The binder covers a surface made almost entirely of loops on its target, a DUF4251 domain-containing protein from Flavobacterium. These loops mix glycines and small polar residues with aromatic side chains and arginines. The binder, an 87-residue minibinder, meets them mainly with its second helix and a loop between two strands.

Target sequence: MKTVVLSLFLSFSMLMGFAQEKTKKQIKEEQNLAKQKKMEALIEAKNYEFVADWAYPQGGRSINMTSNPNYFRIKKDSVHSEMPFFGRAYSGVAYSSNGGGLDFKGEMRNYILEKNKKDFTIKTEVKGQSDNYSIILIIYFDGGASLSINSNNRASINYRGNVAEIKTK

Starting binder: MGLEPEYNPETGRTIYYLFLLTGQIMKYEFGNDPEIQEDIERFARKVEEYRRRAPSLSPEEIDREDLELQREFYEIHVRAERRRREQ

Predicted starting complex, target first:
């Protein structure tokens, strides 16, 4: 009787030992997976914008953009860009609108979403009024992002910034 | 190539167009803030000096200097906007 009760108590104590607290590594993995799932949902909803903090023109120094409004919006199948541009322009594209910015609207074509270990990478094309744009948007799980815009009529440019849901109103 | 003003009667301010040898055109509108006007005048002298040197510059030097002018013009605009908000 006493020997059986002690054996059951020891077995129960060992079972309770398996309910250990999560390790620091396990907590980090859970947080990273939660960030990944949240970002995936944002991207798939197709109602978000990229805002640049830095521009990286070809062959030049980085330019701080945090004091100037800018955005690259993806809403459903549409893109709306209002991004300052710095670099070479090969044909009269820059004169006609906002003094040389990458300011355009268009529908996405050939949209590709790559789900990688450390990021989501979007590759798409957009036909604007005066140019065709090749877009690469790399979005990290914490919301940091890198945007590349290329066309035949301008030097390429890269931006670094963040993505967030488009605010309604 | 150069920095060209255009008075905007609707706002009472001046639009400056920067035409660059690399084909880029930038424009920003400025009010009458004396410190910003001083910045614009200093920048205009830089643009004029660059225009005079440009025939003797390599293609790589032109690309680099044009880009620097674009950055400087943008930064004057940013300073002007910040000062307007702080008034």
């Amino acid at each position: 009787m006493k020997t059986v009760v002690l054996s059951l108590f020891l077995s129960f104590s060992m079972l309770m030992g398996f309910a250990q607290e999560k390790t620091k590594k396990q907590i980090k993995e859970e947080q990273n997976l939660a960030k990944q799932k949240k970002m995936e949902a944002l991207i798939e909803a197709k109602n978000y914008e990229f805002v640049a903090d830095w521009a990286y023109p070809q062959g030049g120094r980085s330019i701080n953009m945090t004091s100037n409004p800018n955005y690259f919006r993806i809403k459903k199948d549409s893109v709306h860009s209002e991004m300052p541009f710095f670099g070479r322009a090969y044909s009269g594209v820059a004169y006609s609108s906002n003094g040389g910015g990458l300011d355009f609207k268009g529908e996405m074509r050939n949209y590709i979403l790559e789900k990688n270990k450390k990021d989501f990478t979007i590759k798409t094309e957009v036909k604007g009024q005066s140019d065709n744009y090749s877009i690469i948007l790399i979005i990290y799980f914490d919301g940091g992002a890198s945007l590349s815009i290329n066309s035949n009529n301008r030097a390429s440019i890269n931006y670094r910034g963040n993505v967030a849901e488009i605010k309604t109103k | 190539m150069g920095l060209e003003p255009e008075y905007n009667p609707e706002t009472g301010r001046t639009i400056y167009y920067l035409f660059l040898l690399t084909g880029q055109i930038m424009k920003y509108e400025f009010g009458n803030d004396p410190e910003i006007q001083e910045d614009i005048e200093r920048f205009a002298r830089k643009v004029e000096e660059y225009r005079r040197r440009a025939p003797s510059l390599s293609p790589e030097e032109i690309d680099r200097e044009d880009l620097e002018l674009q950055r400087e013009f943008y930064e004057i605009h940013v300073r002007a906007e910040r000062r307007r908000r702080e008034q």

All structures and outcomes here are computed predictions, and none has been tested by experiment. Each mutant is built on and compared with the working design, the best so far, which is initially the starting binder. All substitutions are in the binder.

## Mutant 1: T22G+Q70M

Loop residue T22 rests against target R88 and forms a backbone hydrogen bond with A89. Q70, in helix 2, lies against target F86 and hydrogen-bonds to the G87 backbone. Checked in silico, T22G+Q70M looks like a large downgrade.

G22 only grazes the target, and M70 contacts target F86 and G87 without the hydrogen bond. Binder Q24 gains contact with target A89 but loses its bond to the F85 backbone. The lost hydrogen bonds probably matter, though neither substitution can be blamed alone.

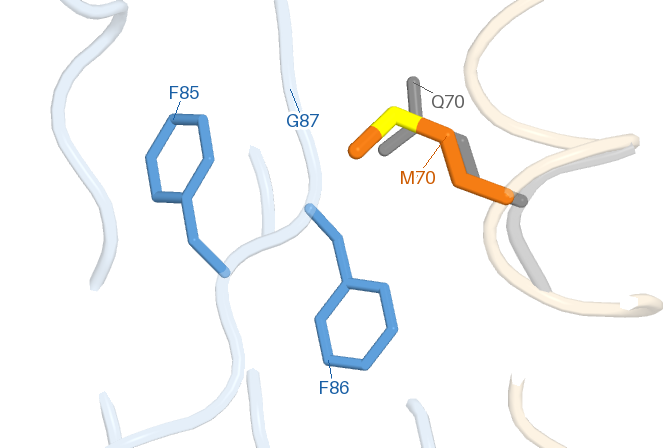
Q70M beside target F85, F86 and G87, with the old side chain in gray, the new one in orange and target residues in blue. Each close-up shows one of several predicted models, with close polar atoms joined by dashes; the description keeps to bonds found in a majority of the models.

## Mutant 2: Q70K

Here only Q70, the partner of target F86 and G87, changes. Under Q70K, predicted affinity falls sharply.

No reliable bound arrangement emerges. Lysine can donate hydrogen bonds, but it may reproduce the amide's geometry poorly, and it brings positive charge near target R88.

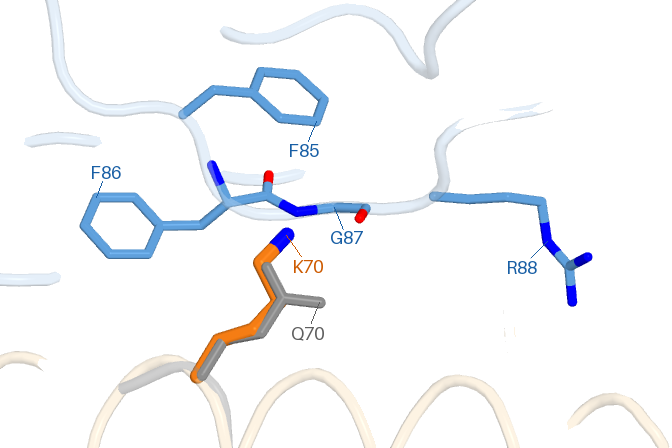
Q70K laid onto the earlier design's pose, with target F85, F86, G87 and R88.

## Mutant 3: Q70I

Isoleucine now replaces the glutamine that bonds to the target's G87 backbone. The binder carrying Q70I is predicted to underperform the working design by a wide margin.

Its position on the target is again uncertain. With methionine, lysine and isoleucine all faring poorly, the site seems to favor a neutral side chain that can hydrogen-bond.

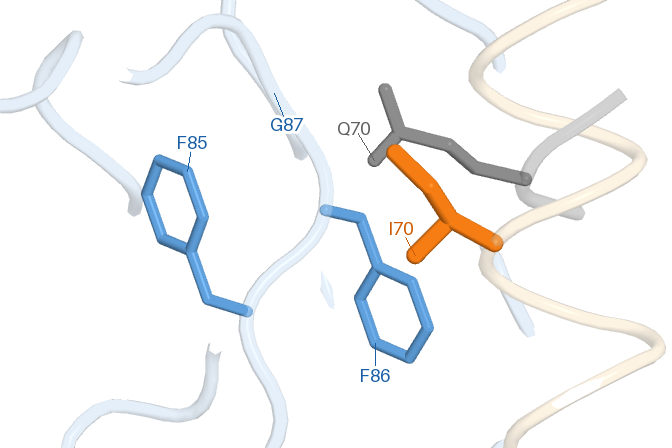
Q70I with target F85, F86 and G87.

## Mutant 4: Q24P+V78T

Loop residue Q24 hydrogen-bonds to the backbone of target F85 and G100, while V78 in helix 2 only brushes target S67. For Q24P+V78T, we expect stronger binding, and this mutant becomes the working design.

P24 nestles against target F85, A89 and G100. T78 contacts target S67 and hydrogen-bonds to N68. Binder R71 gains contact with target R61 and a bond to the S62 backbone, and binder R85 bonds to the S67 backbone. Proline may stiffen the loop, while threonine adds a hydroxyl suited to a polar patch; their contributions are not separated.

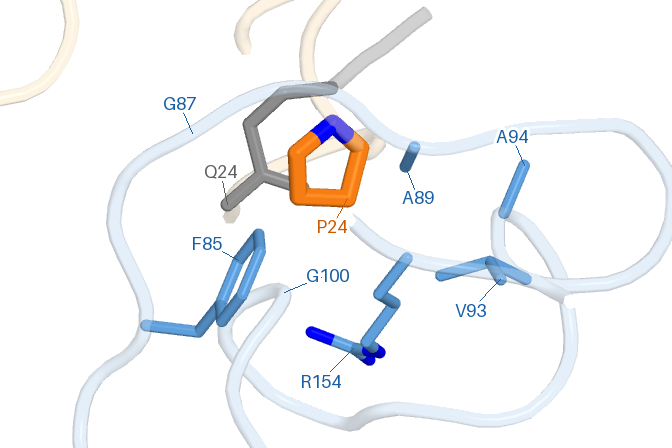
Q24P among target F85, G87, A89, V93, A94, G100 and R154.

## Mutant 5: G23Y+E81M

Loop residue G23 lightly touches target G87 and A89, and E81 in helix 2 grazes target N68. Following G23Y+E81M, the binder is predicted to bind much more weakly.

It adopts a different pose, in which Y23 has no lasting target contact and M81 just reaches target S97. The original arrangement may lack room for tyrosine, although E81M could also contribute.

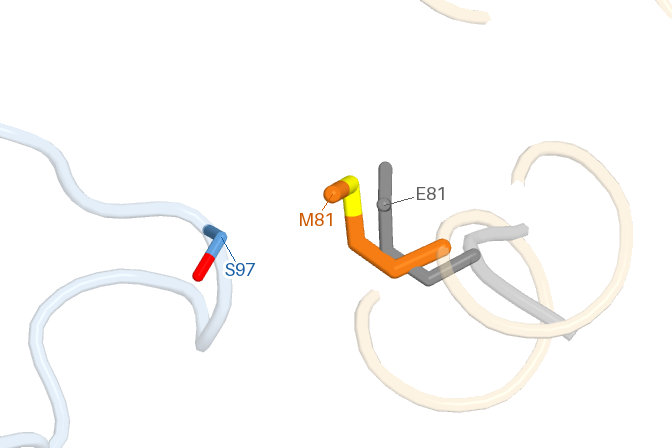
E81M near target S97, with the old binder laid onto the new pose.

## Mutant 6: D63Y+R85W

In helix 2, D63 forms a salt bridge with target R88, and R85 hydrogen-bonds to the target's S67 backbone. In the model, D63Y+R85W looks like a major downgrade.

The binder cannot be placed with confidence. Bulky aromatics replace charged contacts at widely separated points of the helix, and either loss could be responsible.

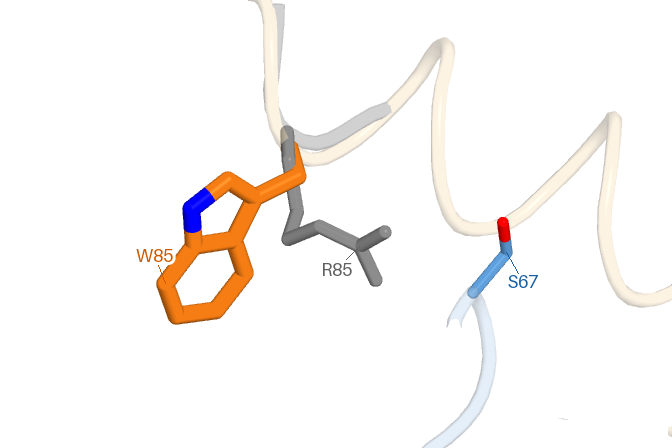
R85W laid onto the earlier design's pose, near target S67.

## Mutant 7: G23P+Y28D

G23 skims target G87 and A89, while Y28 in strand 3 just touches target G99. Under G23P+Y28D, computed affinity drops steeply.

No dependable pose is found, and such light contacts explain little. The loop may need glycine's small size and flexibility, which would also fit the G23Y result, or aspartate may destabilize the strand.

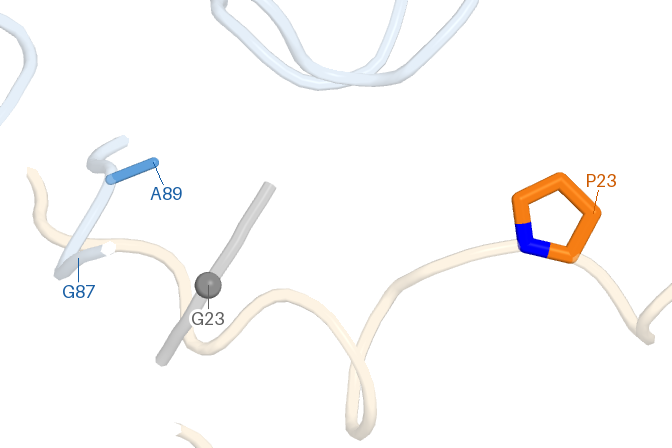
G23P laid onto the earlier design's pose, with target G87 and A89.

## Mutant 8: D63L

This substitution changes only D63, the salt-bridge partner of target R88. The binder carrying D63L is predicted to fall far short of the working design.

Its pose is unresolved. Leucine has a similar shape to aspartate but no charge, so this result, consistent with D63Y, suggests that the salt bridge helps anchor the binder.

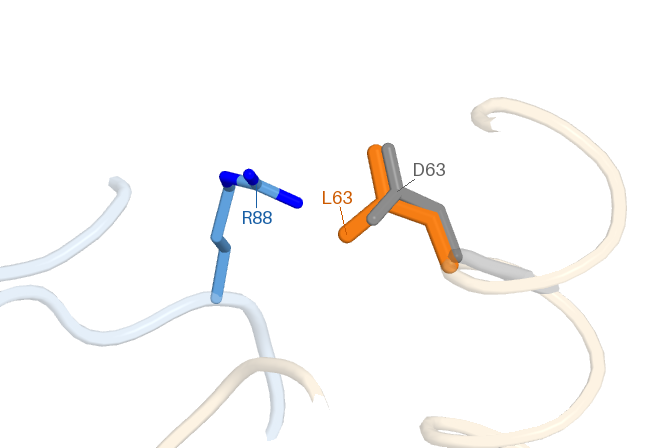
D63L laid onto the earlier design's pose, beside target R88.

## Mutant 9: M26I+Q70A

M26 in strand 3 grazes target G99 and G100, and Q70 bonds to the target's G87 backbone. For M26I+Q70A, we expect far weaker binding.

I26 keeps the same marginal contacts, whereas A70 loses the hydrogen bond and hardly reaches target F86. The other substitutions at position 70 make Q70A the likelier cause.

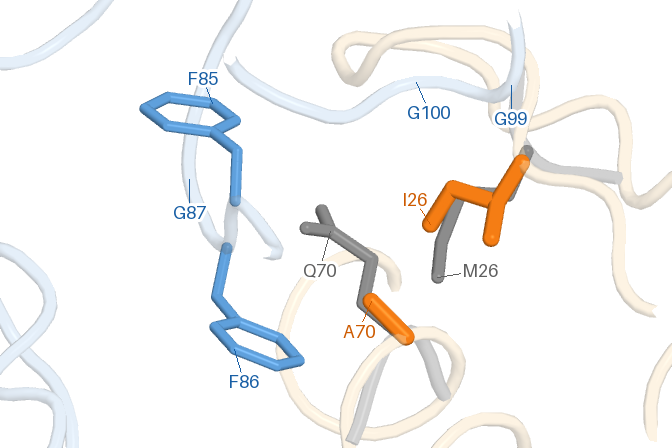
Q70A and M26I with target F85, F86, G87, G99 and G100.

## Mutant 10: T22Y

T22 lies against target R88 and pairs its backbone with that of A89. Following T22Y, modelled binding is much weaker.

Y22 retains both interactions, although binder R71 loses its contacts with target R61 and S62. The local contacts do not explain the decline; the large ring may subtly shift how the binder sits.

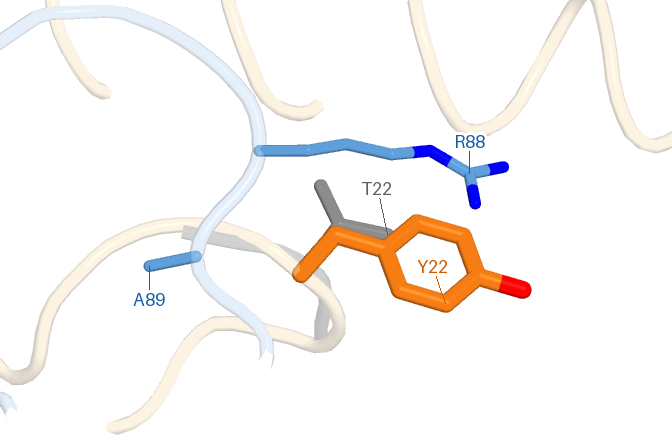
T22Y beside target R88 and A89.

## Mutant 11: T22G+I25P

T22 contacts target R88 and A89. In the same loop, I25 rests on target A94 and shares a backbone hydrogen bond with G100. By computation, T22G+I25P looks like a downgrade.

Both backbone bonds survive, but G22 loses target R88, and P25 contacts Y95 instead of A94. Binder F19, P24 and K27 gain contacts with target Y95, V93 and S97, respectively. These gains may not offset the lost threonine packing or a change in loop shape.

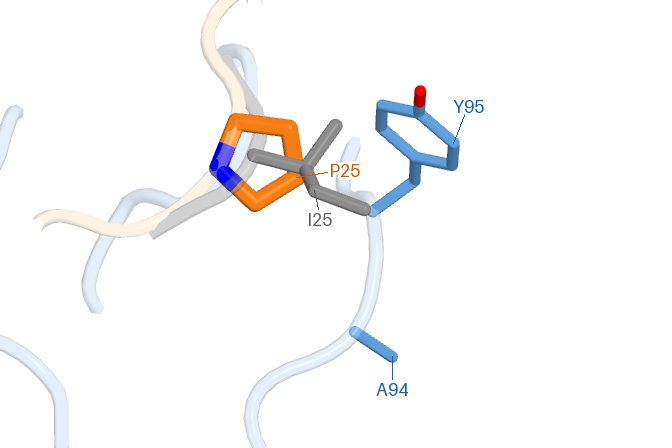
I25P with target A94 and Y95.

## Mutant 12: I25V+R71H

I25 touches target A94 and bonds to G100. R71, in helix 2, lies against target I63 and the like-charged R61, and hydrogen-bonds to the S62 backbone. Under I25V+R71H, predicted affinity goes down.

V25 keeps only the backbone bond, and H71 touches only target I63. Both side chains are shorter, and their lost reach probably outweighs any relief of charge repulsion.

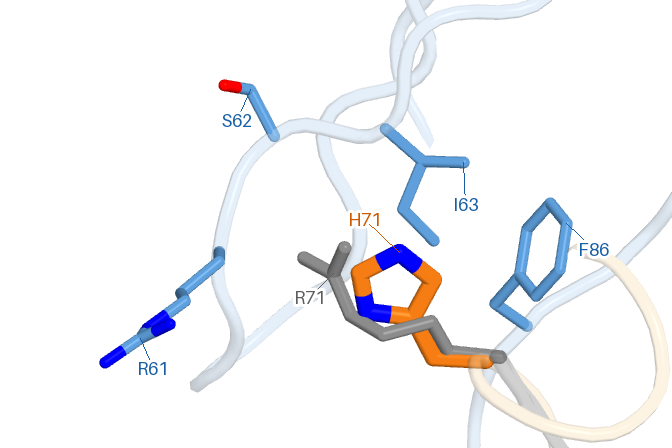
R71H with target R61, S62, I63 and F86.

## Mutant 13: K27Q+L67H

K27 in strand 3 contacts target N98, and L67 in helix 2 sits against target P57 and F86. The binder carrying K27Q+L67H is predicted to perform far below the working design.

Q27 forms a backbone hydrogen bond with target G99, while H67 bonds to the target's Q58 backbone and touches G87. Binder P24 loses target G100, and binder R71 loses target R61 and S62. The new polar bonds may be poor compensation for leucine's hydrophobic packing, though its role is not isolated.

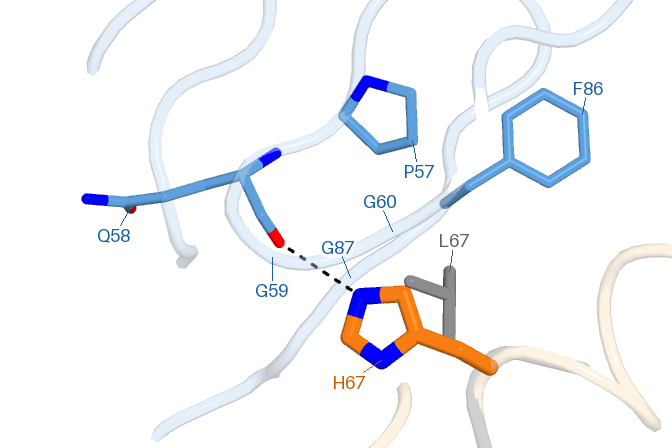
L67H among target P57, Q58, G59, G60, F86 and G87.

## Mutant 14: M26H

M26 makes only glancing contact with target G99 and G100. For M26H, we expect stronger binding, and this mutant becomes the working design.

H26 lies against target F86, which neither methionine nor isoleucine engages. Its flat ring plausibly suits this aromatic neighbor. The predicted gain comes despite binder R71 losing its bond to target S62 and binder T78 losing contact with target S67.

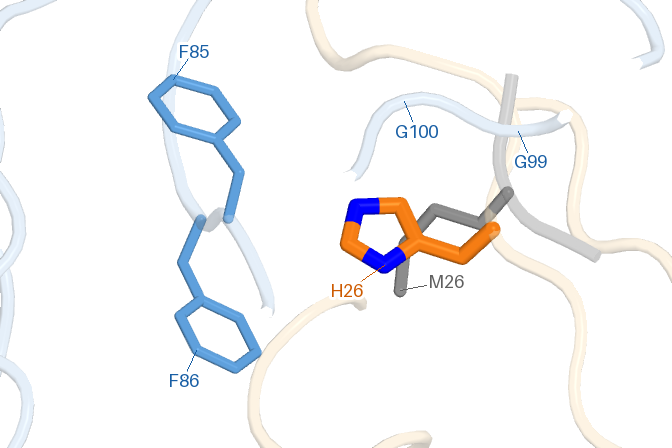
M26H with target F85, F86, G99 and G100.

## Mutant 15: K27Q+R71D

K27 rests on target N98, while R71 contacts target I63 and lies near R61. Following K27Q+R71D, the binder is predicted to bind far more weakly.

No trustworthy pose results. Aspartate might seem a natural partner for target R61, but, like histidine, it lacks arginine's reach. K27Q also appears in mutant 13, so it remains a possible cause.

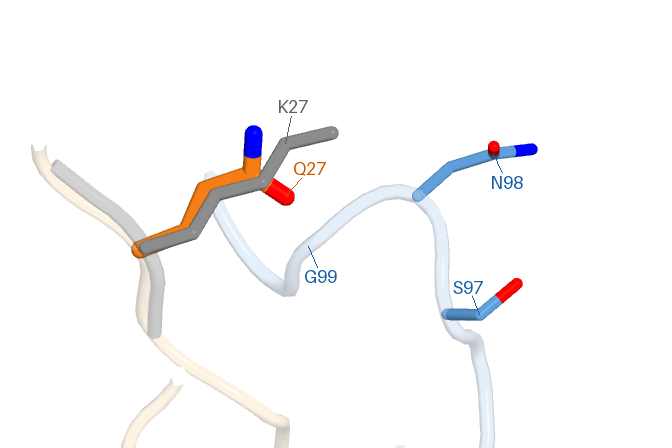
K27Q laid onto the earlier design's pose, with target S97, N98 and G99.

## Mutant 16: Y17T+R82K

Y17 in strand 2 brushes target S97, and R82 in helix 2 brushes target S67. Checked in silico, Y17T+R82K looks like an upgrade, and it becomes the working design.

Neither new residue contacts the target consistently. Instead, binder Y74 gains a hydrogen bond to target N68, and binder E75 touches target I63 and bonds to the N64 backbone. The effect appears indirect, perhaps because smaller side chains at the rim let the helix settle more closely.

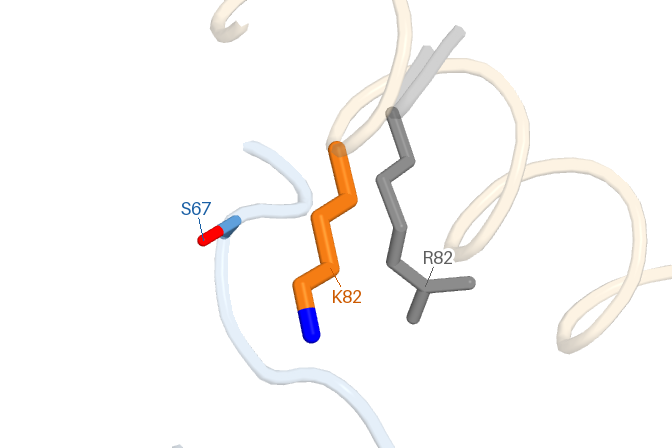
R82K near target S67.

## The final design and the target's preferences

The best design overall carries Y17T+Q24P+M26H+V78T+R82K. It is predicted to bind far better than the starting binder, and its interface is modelled with confidence.

Final binder: MGLEPEYNPETGRTIYTLFLLTGPIHKYEFGNDPEIQEDIERFARKVEEYRRRAPSLSPEEIDREDLELQREFYEIHTRAEKRRREQ

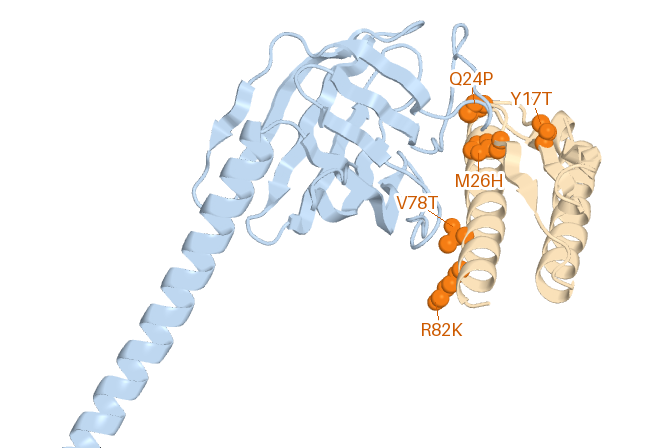
The final complex, with the target in pale blue, the binder in pale orange and side chains that differ from the start as orange spheres.

The predictions favor a binder that surrounds target F86 with hydrophobic and ring-shaped side chains, here L67, Y74 and H26. Single substitutions most clearly support histidine at binder position 26, glutamine at 70 for the target's G87 backbone, aspartate at 63 for target R88, and threonine over tyrosine at 22, beside target R88 and A89.

Evidence from paired substitutions is less direct. In the binder loop, it favors glycine at 23, proline at 24 against target F85 and A89, and isoleucine at 25. Along helix 2, it favors a long side chain at 71 against target I63 and a hydroxyl at 78 for target N68. Binder Y74, E75, H77 and R85 add hydrogen bonds to that same polar target loop, and binder E68 forms a salt bridge with target R61.

The predictions argue against replacing Q70, removing the charge at D63, or adding bulk at binder positions 22 and 23. More tentatively, they disfavor a polar residue at 67 and a shorter one at 71, while smaller side chains at rim positions 17 and 82 appear helpful in combination.